Client: A tyrosine on a target helix stands out at this site, with several binder side chains gathered around it. The target is a PadR N-terminal domain-containing transcription regulator from Leptolinea.

Its sequence is: MSPRKKIANTMEIMLLGLLDGEPMHGYDLFKYLSRPDGLSRVWHINQSNLYAMLDSLEQDGSLESQLIQVGNSPMRKEYHLTAEGTQRYKQWIREPVLHGRDMRQVFLAKLYFALKESSETAFELVQKQKAVTETWKREVEASMQNLNADNEFDRLVFCSRLKQISGWQEWLDDCAGSLLLNRTK

The starting minibinder, 88 residues long, is: GIEEKYKEVLSEEQLEELKENYPEALEYEYEGGAAVNMFNDLVAEKGLNLSKEEYEEYKSLFKALYYYEELMYGEDDVDPDKMLEAVQ

Co-folded model of the target and the binder:
């Protein structure tokens, strides 16, 4: 899956997450995503893309809609999750990202929705992500063992990657600690 | 008719480009797509009291603008509030 396709798929699943709990109009979803805090720290969407994504999600069976009319206003679609959409979303928030490039946006989106469900869901996601970072670390270390004196640039690249992985591991430890404190709430 | 109305929101060149690349955008009878859904939400949220004739006209013009903007800018550059103002 290409990076652009993965980002688009993440935005679509985020819309499913916003609909978990109650039906909403497209405008309500846009207003929520336009707030200056929370998910907007990580993701930004324009209104036209939102409506195109809702149409796509309905076509693939993740959403359904009903036409609702209030007063003299036009009939509006009110969206709700299907069983398939719910399963897709619930599974997604419980799965870690498999590539380091996804830690900045995709993992943060998963974490946002996992927290929205519960501190326990978020804690479990963080622990799974920590385990995946250990796999990344071992893979880079193994690659470094195969280098020789002629591979100075490759060594610098791998060293850079190890530093990034360490930073993520430290941050995930902080997340886990914070989430344990919140579990009593 | 409706052709003259489209020229209130699009230049002749823009309208010809839309007709060539996206002729279904100008079809009167199609409902339920993203453009119409967004238009209906905006009309309701802005509290516009449109006659039946105004509704059908503004909806058609909004669709044409929506698909022209999509054609020219892709999904990232559409501003629905400005489009709604333009059709009124």
């Amino acid at each position: 899956m290409s990076p652009r396709k993965k980002i688009a798929n993440t935005m679509e699943i985020m819309l499913l997450g916003l609909l978990d709990g109650e039906p909403m109009h497209g405008y309500d979803l846009f207003k929520y995503l336009s707030r200056p805090d929370g998910l907007s720290r990580v993701w930004h969407i324009n209104q036209s893309n939102l409506y195109a994504m809702l149409d796509s999600l309905e076509q693939d069976g993740s959403l359904e809609s009903q036409l609702i009319q209030v007063g003299n206003s036009p009939m509006r679609k009110e969206y709700h999750l299907t069983a398939e959409g719910t399963q897709r979303y619930k599974q997604w928030i419980r799965e870690p990202v498999l590539h380091g490039r996804d830690m900045r946006q995709v993992f943060l989106a998963k974490l946002y929705f996992a927290l929205k469900e519960s501190s326990e869901t978020a804690f479990e996601l963080v622990q799974k992500q920590k385990a995946v970072t250990e796999t990344w670390k071992r893979e880079v270390e193994a690659s470094m063992q195969n280098l020789n004196a002629d591979n100075e640039f490759d060594r610098l690249v791998f060293c850079s990657r190890l530093k990034q992985i360490s930073g993520w591991q430290e941050w995930l430890d902080d997340c886990a600690g914070s989430l344990l404190l919140n579990r009593t709430k | 008719g409706i052709e003259e109305k489209y020229k209130e929101v699009l230049s002749e060149e823009q309208l010809e480009e839309l007709k060539e690349n996206y002729p279904e955008a100008l079809e009167y009878e199609y409902e339920g797509g993203a453009a119409v859904n967004m238009f209906n939400d905006l009309v309701a949220e802005k509290g516009l009291n449109l006659s039946k004739e105004e509704y059908e006209e503004y909806k058609s013009l909004f669709k044409a603008l929506y698909y022209y903007e999509e054609l020219m800018y892709g999904e990232d550059d559409v501003d629905p509030d400005k489009m709604l103002e333009a059709v009124q």

Consultant: That is target Tyr51. The binder's fourth helix lies against it and also reaches target Tyr27, Pro74 and Arg76, while a binder loop meets target Asn46, Ser48 and Asn49. Every structure and outcome here comes from computation, with nothing measured in an assay.

Client: What does the first round, E45L/D76S, do?

Consultant: Predicted affinity decreases. Binder Glu45, on the fourth helix, forms a salt bridge with target Arg76, whereas leucine keeps only the packing against target Tyr27. In the binder loop, Ser76 loses aspartate's hydrogen bonds to target Asn46 and Asn49. Either loss could be responsible.

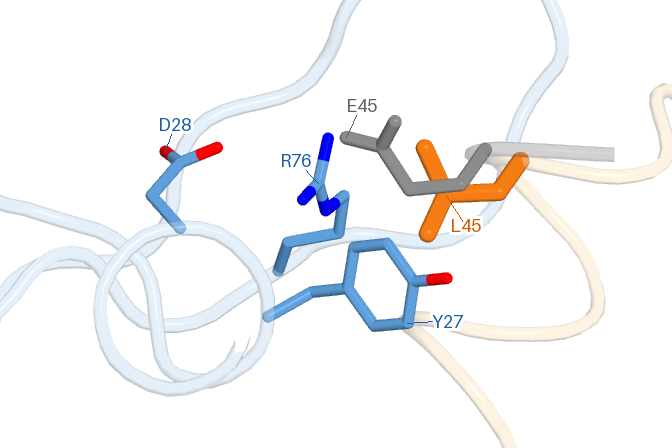
E45L is shown with the old side chain gray, the new one orange, and target Tyr27, Asp28 and Arg76 blue. In every panel, a dashed line is a polar contact in that particular model; only those that persist from model to model count as bonds in the text.

Client: And M38V/D41M, both on that helix?

Consultant: Predicted affinity drops sharply, and no reliable pose emerges. Binder Met38 ordinarily rests against target Gln47, Ser48 and Tyr51. Binder Asp41 pairs with target Arg76 and hydrogen-bonds to target Tyr51 and the Tyr27 backbone, polar work that methionine cannot take over.

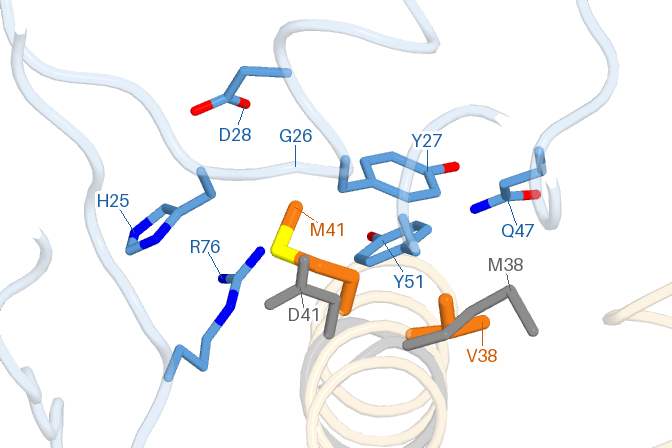
M38V/D41M is laid onto the earlier pose, near target Tyr27, Gln47, Tyr51 and Arg76.

Client: What about M38A alone?

Consultant: It causes a large decrease in predicted affinity, leaving the binder's placement uncertain. Methionine's long, flexible side chain probably fills space beside target Tyr51 that alanine cannot.

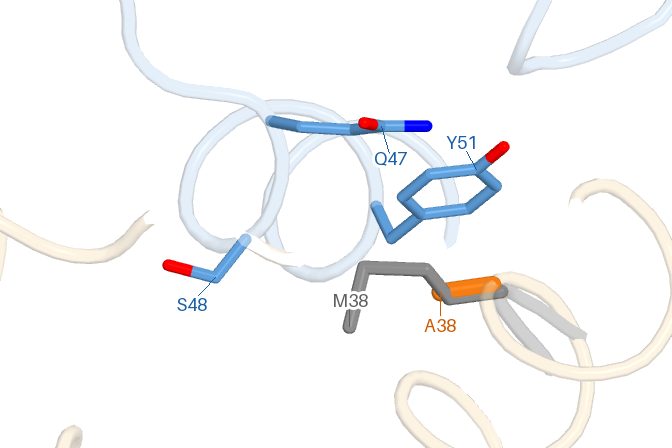
M38A appears beside target Gln47, Ser48 and Tyr51.

Client: How does A34F/E45D fare?

Consultant: Predicted affinity falls steeply, with no dependable pose. Binder Ala34 sits against target Tyr51, where phenylalanine may be too bulky, and aspartate shortens the acid reaching toward target Arg76. Their effects cannot be separated here.

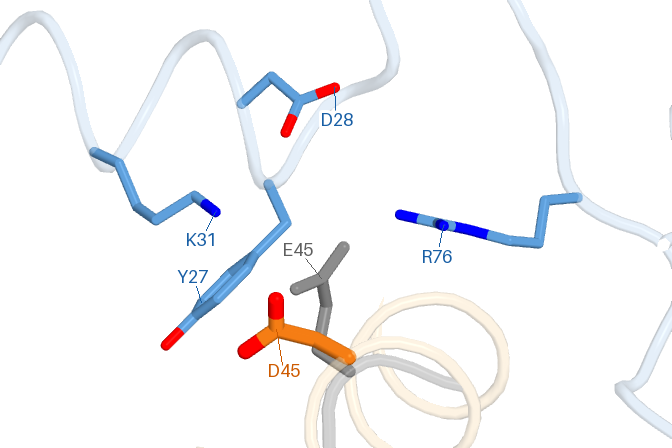
E45D is drawn with target Tyr27, Asp28, Lys31 and Arg76.

Client: What happens with D76N/V78I, in the loop?

Consultant: Predicted affinity increases, making this the running best. Binder Asn76 sheds a charge and keeps the backbone hydrogen bond to target Asn46, while the larger Ile78 still touches target Ser48. Elsewhere, binder Ala34 and Asp41 gain hydrogen bonds to target Asp55 and Gly26, respectively, and binder Gly32 loses one to target Lys77. The binder may settle a little differently.

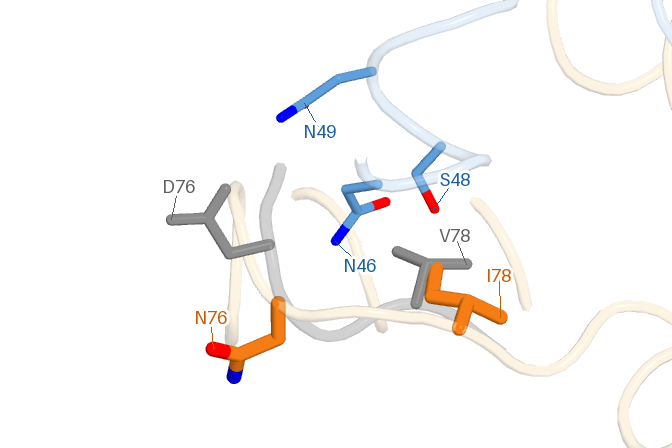
D76N/V78I is shown with target Asn46, Ser48 and Asn49.

Client: On that background, what does E75P/I78V give?

Consultant: A decrease in predicted affinity. Binder Glu75 only grazes the target, while Pro75 makes backbone hydrogen bonds to target Asn46 and Ser48, and Val78 still meets that serine. However, the new bonds to target Asp55 and Gly26 disappear, as does binder Leu42's contact with target Tyr27, perhaps outweighing the gains.

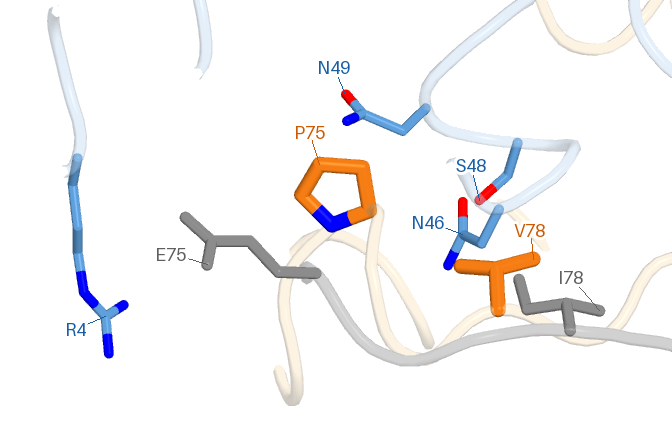
E75P/I78V appears with target Arg4, Asn46, Ser48 and Asn49.

Client: And N40L/E75S?

Consultant: Predicted affinity goes down. On the fourth helix, leucine still touches target Pro74 but cannot make Asn40's hydrogen bond to the backbone of target Met75. Binder Ser75 gains bonds to target Asn46 and Asn49, yet binder Leu42 and Val43 lose their packing, which suggests a less well seated helix.

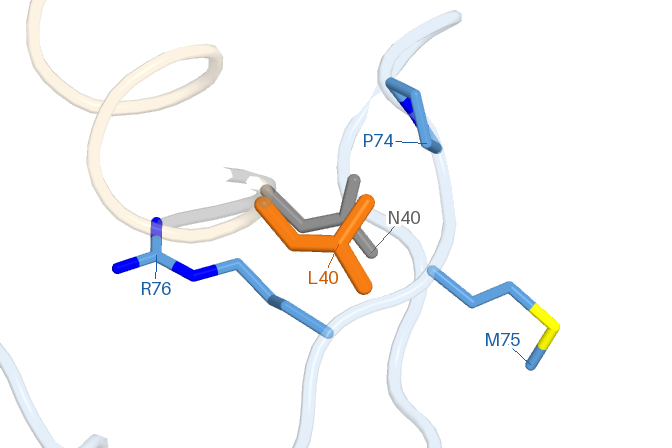
N40L is drawn beside target Pro74, Met75 and Arg76.

Client: What does E45K do by itself?

Consultant: Predicted affinity decreases greatly, and the complex has no trustworthy arrangement. Lysine puts a positive charge where glutamate pairs with target Arg76, so repulsion is a plausible cause, even with target Asp28 nearby.

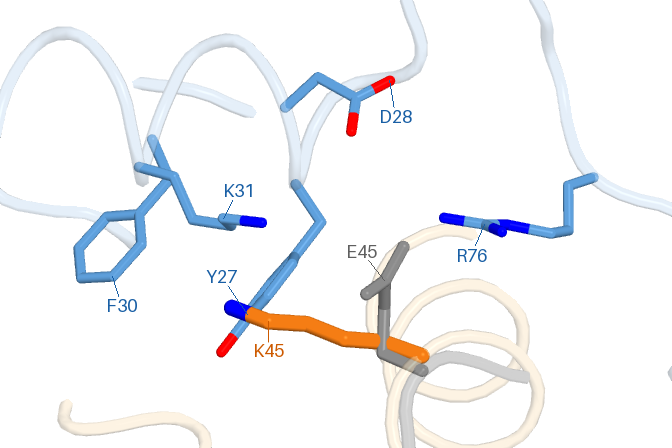
E45K is overlaid on the earlier pose, near target Tyr27, Asp28, Lys31 and Arg76.

Client: How about E45Y/Y55F?

Consultant: That round lowers predicted affinity. Binder Tyr45, like leucine earlier, touches target Tyr27 but gives up the salt bridge. Phe55, on the binder's fifth helix, preserves the contact with target Pro74, so position 45 is the likelier cause.

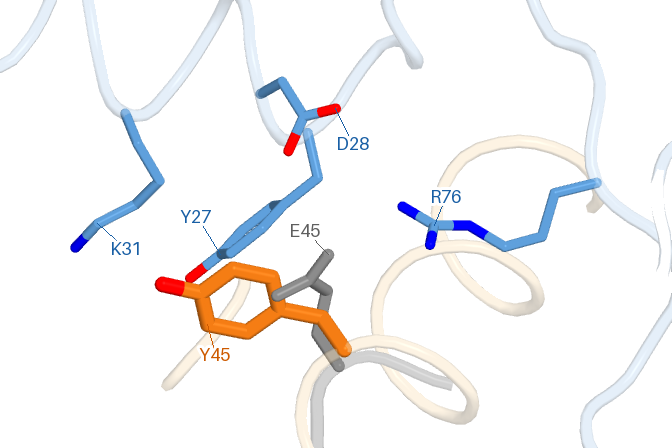
E45Y is shown among target Tyr27, Asp28, Lys31 and Arg76.

Client: And the loop substitution D77E?

Consultant: Predicted affinity is about the same, so it is not kept. The longer acid retains the hydrogen bond to target His44 and adds packing there and on target Asn46, without evident benefit.

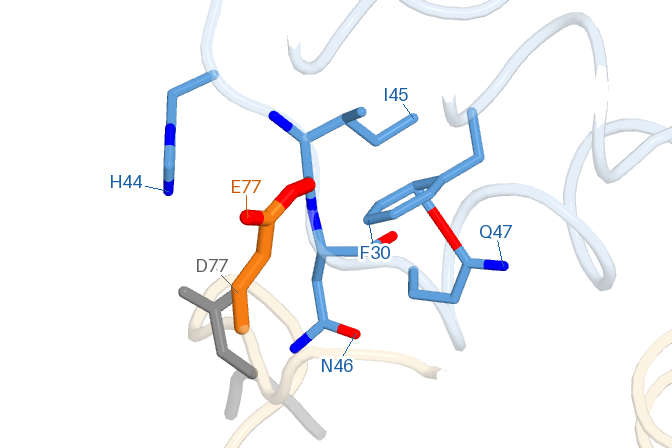
D77E appears near target His44, Ile45 and Asn46.

Client: What comes of E45K/I78G?

Consultant: A steep decrease in predicted affinity, without a credible pose. Glycine removes the side chain lying against target Ser48, but the charge reversal at binder position 45 causes a large loss even alone.

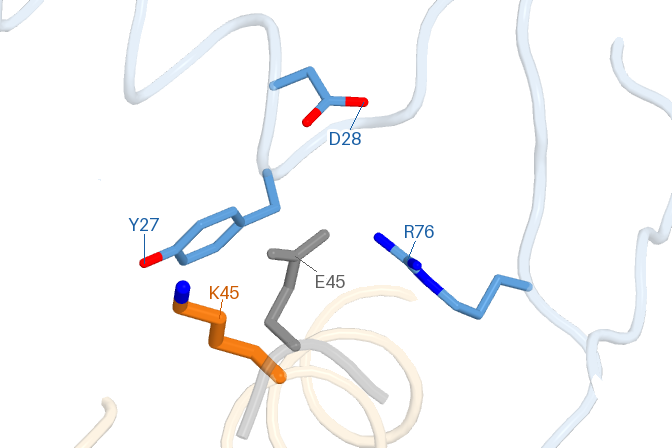
E45K is drawn with target Tyr27, Asp28 and Arg76.

Client: What about E45D/E75D?

Consultant: Predicted affinity decreases sharply, and the pose is unresolved. Both acids get shorter, and since binder Glu75 hardly meets the target, suspicion falls on Asp45. A lost salt bridge would not fully explain it, because the leucine and tyrosine variants suffer less.

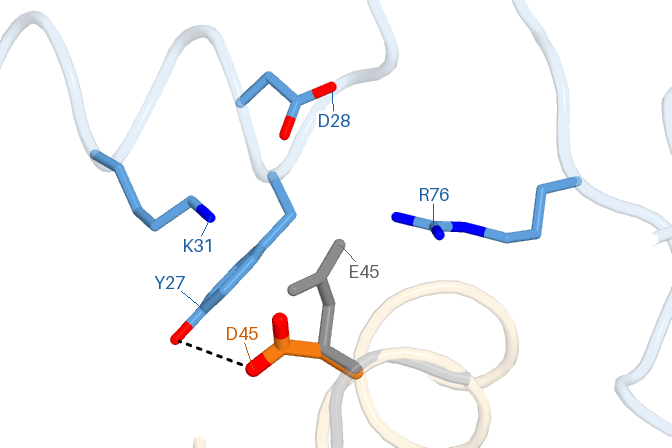
E45D is shown beside target Tyr27, Asp28, Lys31 and Arg76.

Client: And E45K/E75R?

Consultant: Again predicted affinity falls far, with no reliable placement. This fits lysine being unwelcome near target Arg76, and says little about binder Arg75 itself.

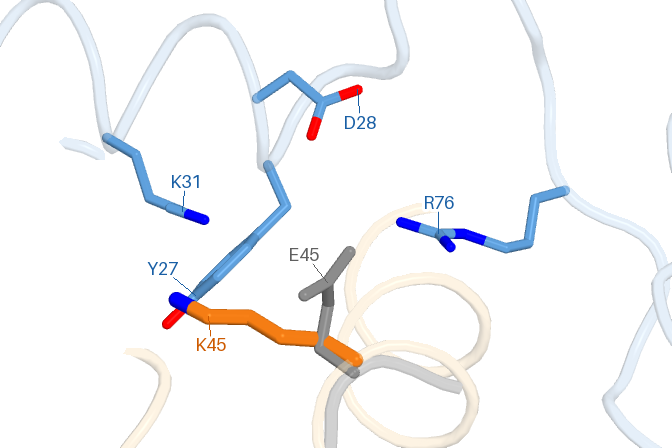
E45K is placed on the earlier pose, with target Tyr27, Asp28, Lys31 and Arg76.

Client: What does P80E do, on the binder's sixth helix?

Consultant: Predicted affinity holds roughly steady, and proline stays. Glutamate trades packing against target Gln47 for a backbone hydrogen bond to it and a bond to target Tyr27, and the loop gains bonds to target Ser48. The cost of taking polar groups out of water may offset these.

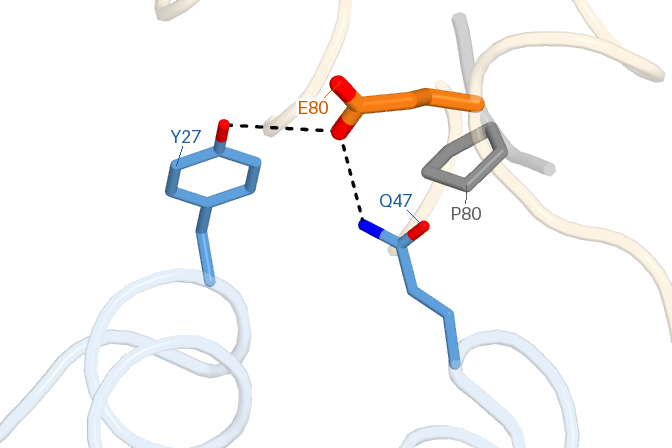
P80E appears with target Tyr27 and Gln47.

Client: And Y66H, on the fifth helix?

Consultant: Predicted affinity rises, and His66 joins the running best. Tyrosine hydrogen-bonds to the backbone of target Ser48, whereas histidine only brushes that residue. Binder Met38 now packs against the serine, so the smaller ring may allow a closer fit, though the contacts leave this unsettled.

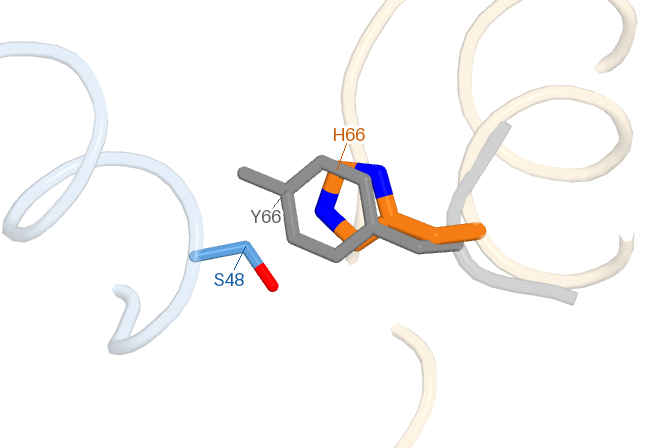
Y66H is drawn next to target Ser48.

Client: How does M38F/N76D compare?

Consultant: Predicted affinity decreases by a wide margin. Phenylalanine touches target Gln47, Ser48 and Tyr51 just as methionine does, while binder Asp76 loses the backbone bond to target Asn46. The rigid ring or restored charge may fit poorly, but these contacts hardly account for so large a drop.

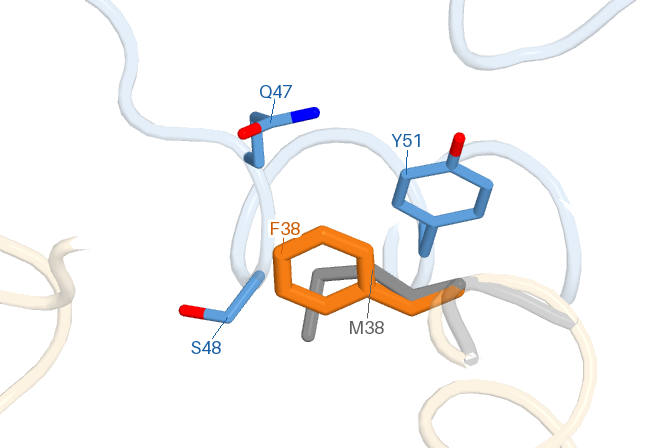
M38F is shown against target Gln47, Ser48 and Tyr51.

Client: What happens with E75M/M83L?

Consultant: Predicted affinity increases, and both substitutions are kept. Where glutamate skims target Asn49, binder Met75 lies against both that residue and target Ser48. Binder His66 gains a hydrogen bond to the serine, and the Ile78 backbone gains one to target Asn46. Position 83, on the sixth helix, makes no stable target contact either way, so Met75 seems the likelier contributor, though it is never tested alone.

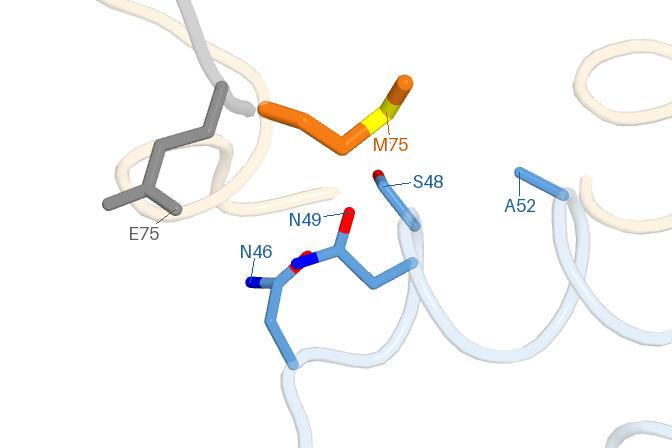
E75M appears beside target Asn46, Ser48, Asn49 and Ala52.

Client: Which design comes out best overall?

Consultant: The one carrying Y66H/E75M/D76N/V78I/M83L, which has a confidently modelled interface and predicted affinity far above the start.

Its sequence is: GIEEKYKEVLSEEQLEELKENYPEALEYEYEGGAAVNMFNDLVAEKGLNLSKEEYEEYKSLFKALHYYEELMYGMNDIDPDKLLEAVQ

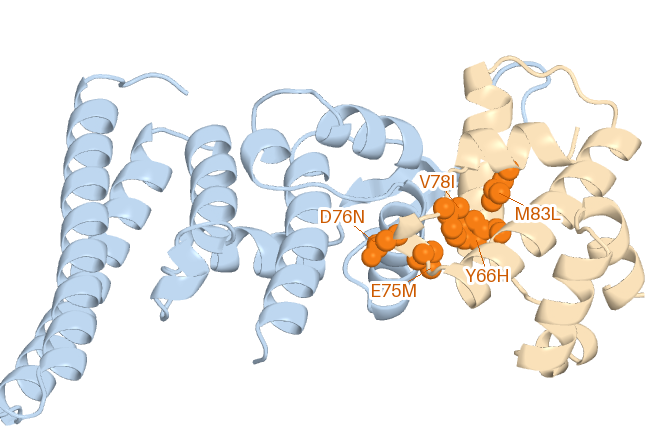
The whole final complex shows the target in pale blue and the binder in pale orange, with side chains that differ from the start as orange spheres.

Client: So what does this target want from a binder?

Consultant: The predictions favor leaving the fourth helix intact. That means flexible, hydrophobic Met38 beside target Tyr51 and the long acid Glu45 reaching target Arg76, both supported by single substitutions. Paired substitutions also suggest keeping small Ala34, the Asn40 amide for the target backbone, and acidic Asp41 among target Tyr27, Tyr51 and Arg76.

The predicted gains come mostly from residues facing target Asn46, Ser48 and Asn49. There the favored binder has histidine at 66, neutral asparagine at 76, and hydrophobic methionine and isoleucine at 75 and 78, though only histidine's benefit is isolated. Glutamate at 77 or 80 adds contacts without raising predicted affinity. Above all, the predictions argue against shrinking binder position 38 or putting a positive charge at 45, and, less certainly, against an aromatic ring at 34 or 38 or a shorter acid at 45.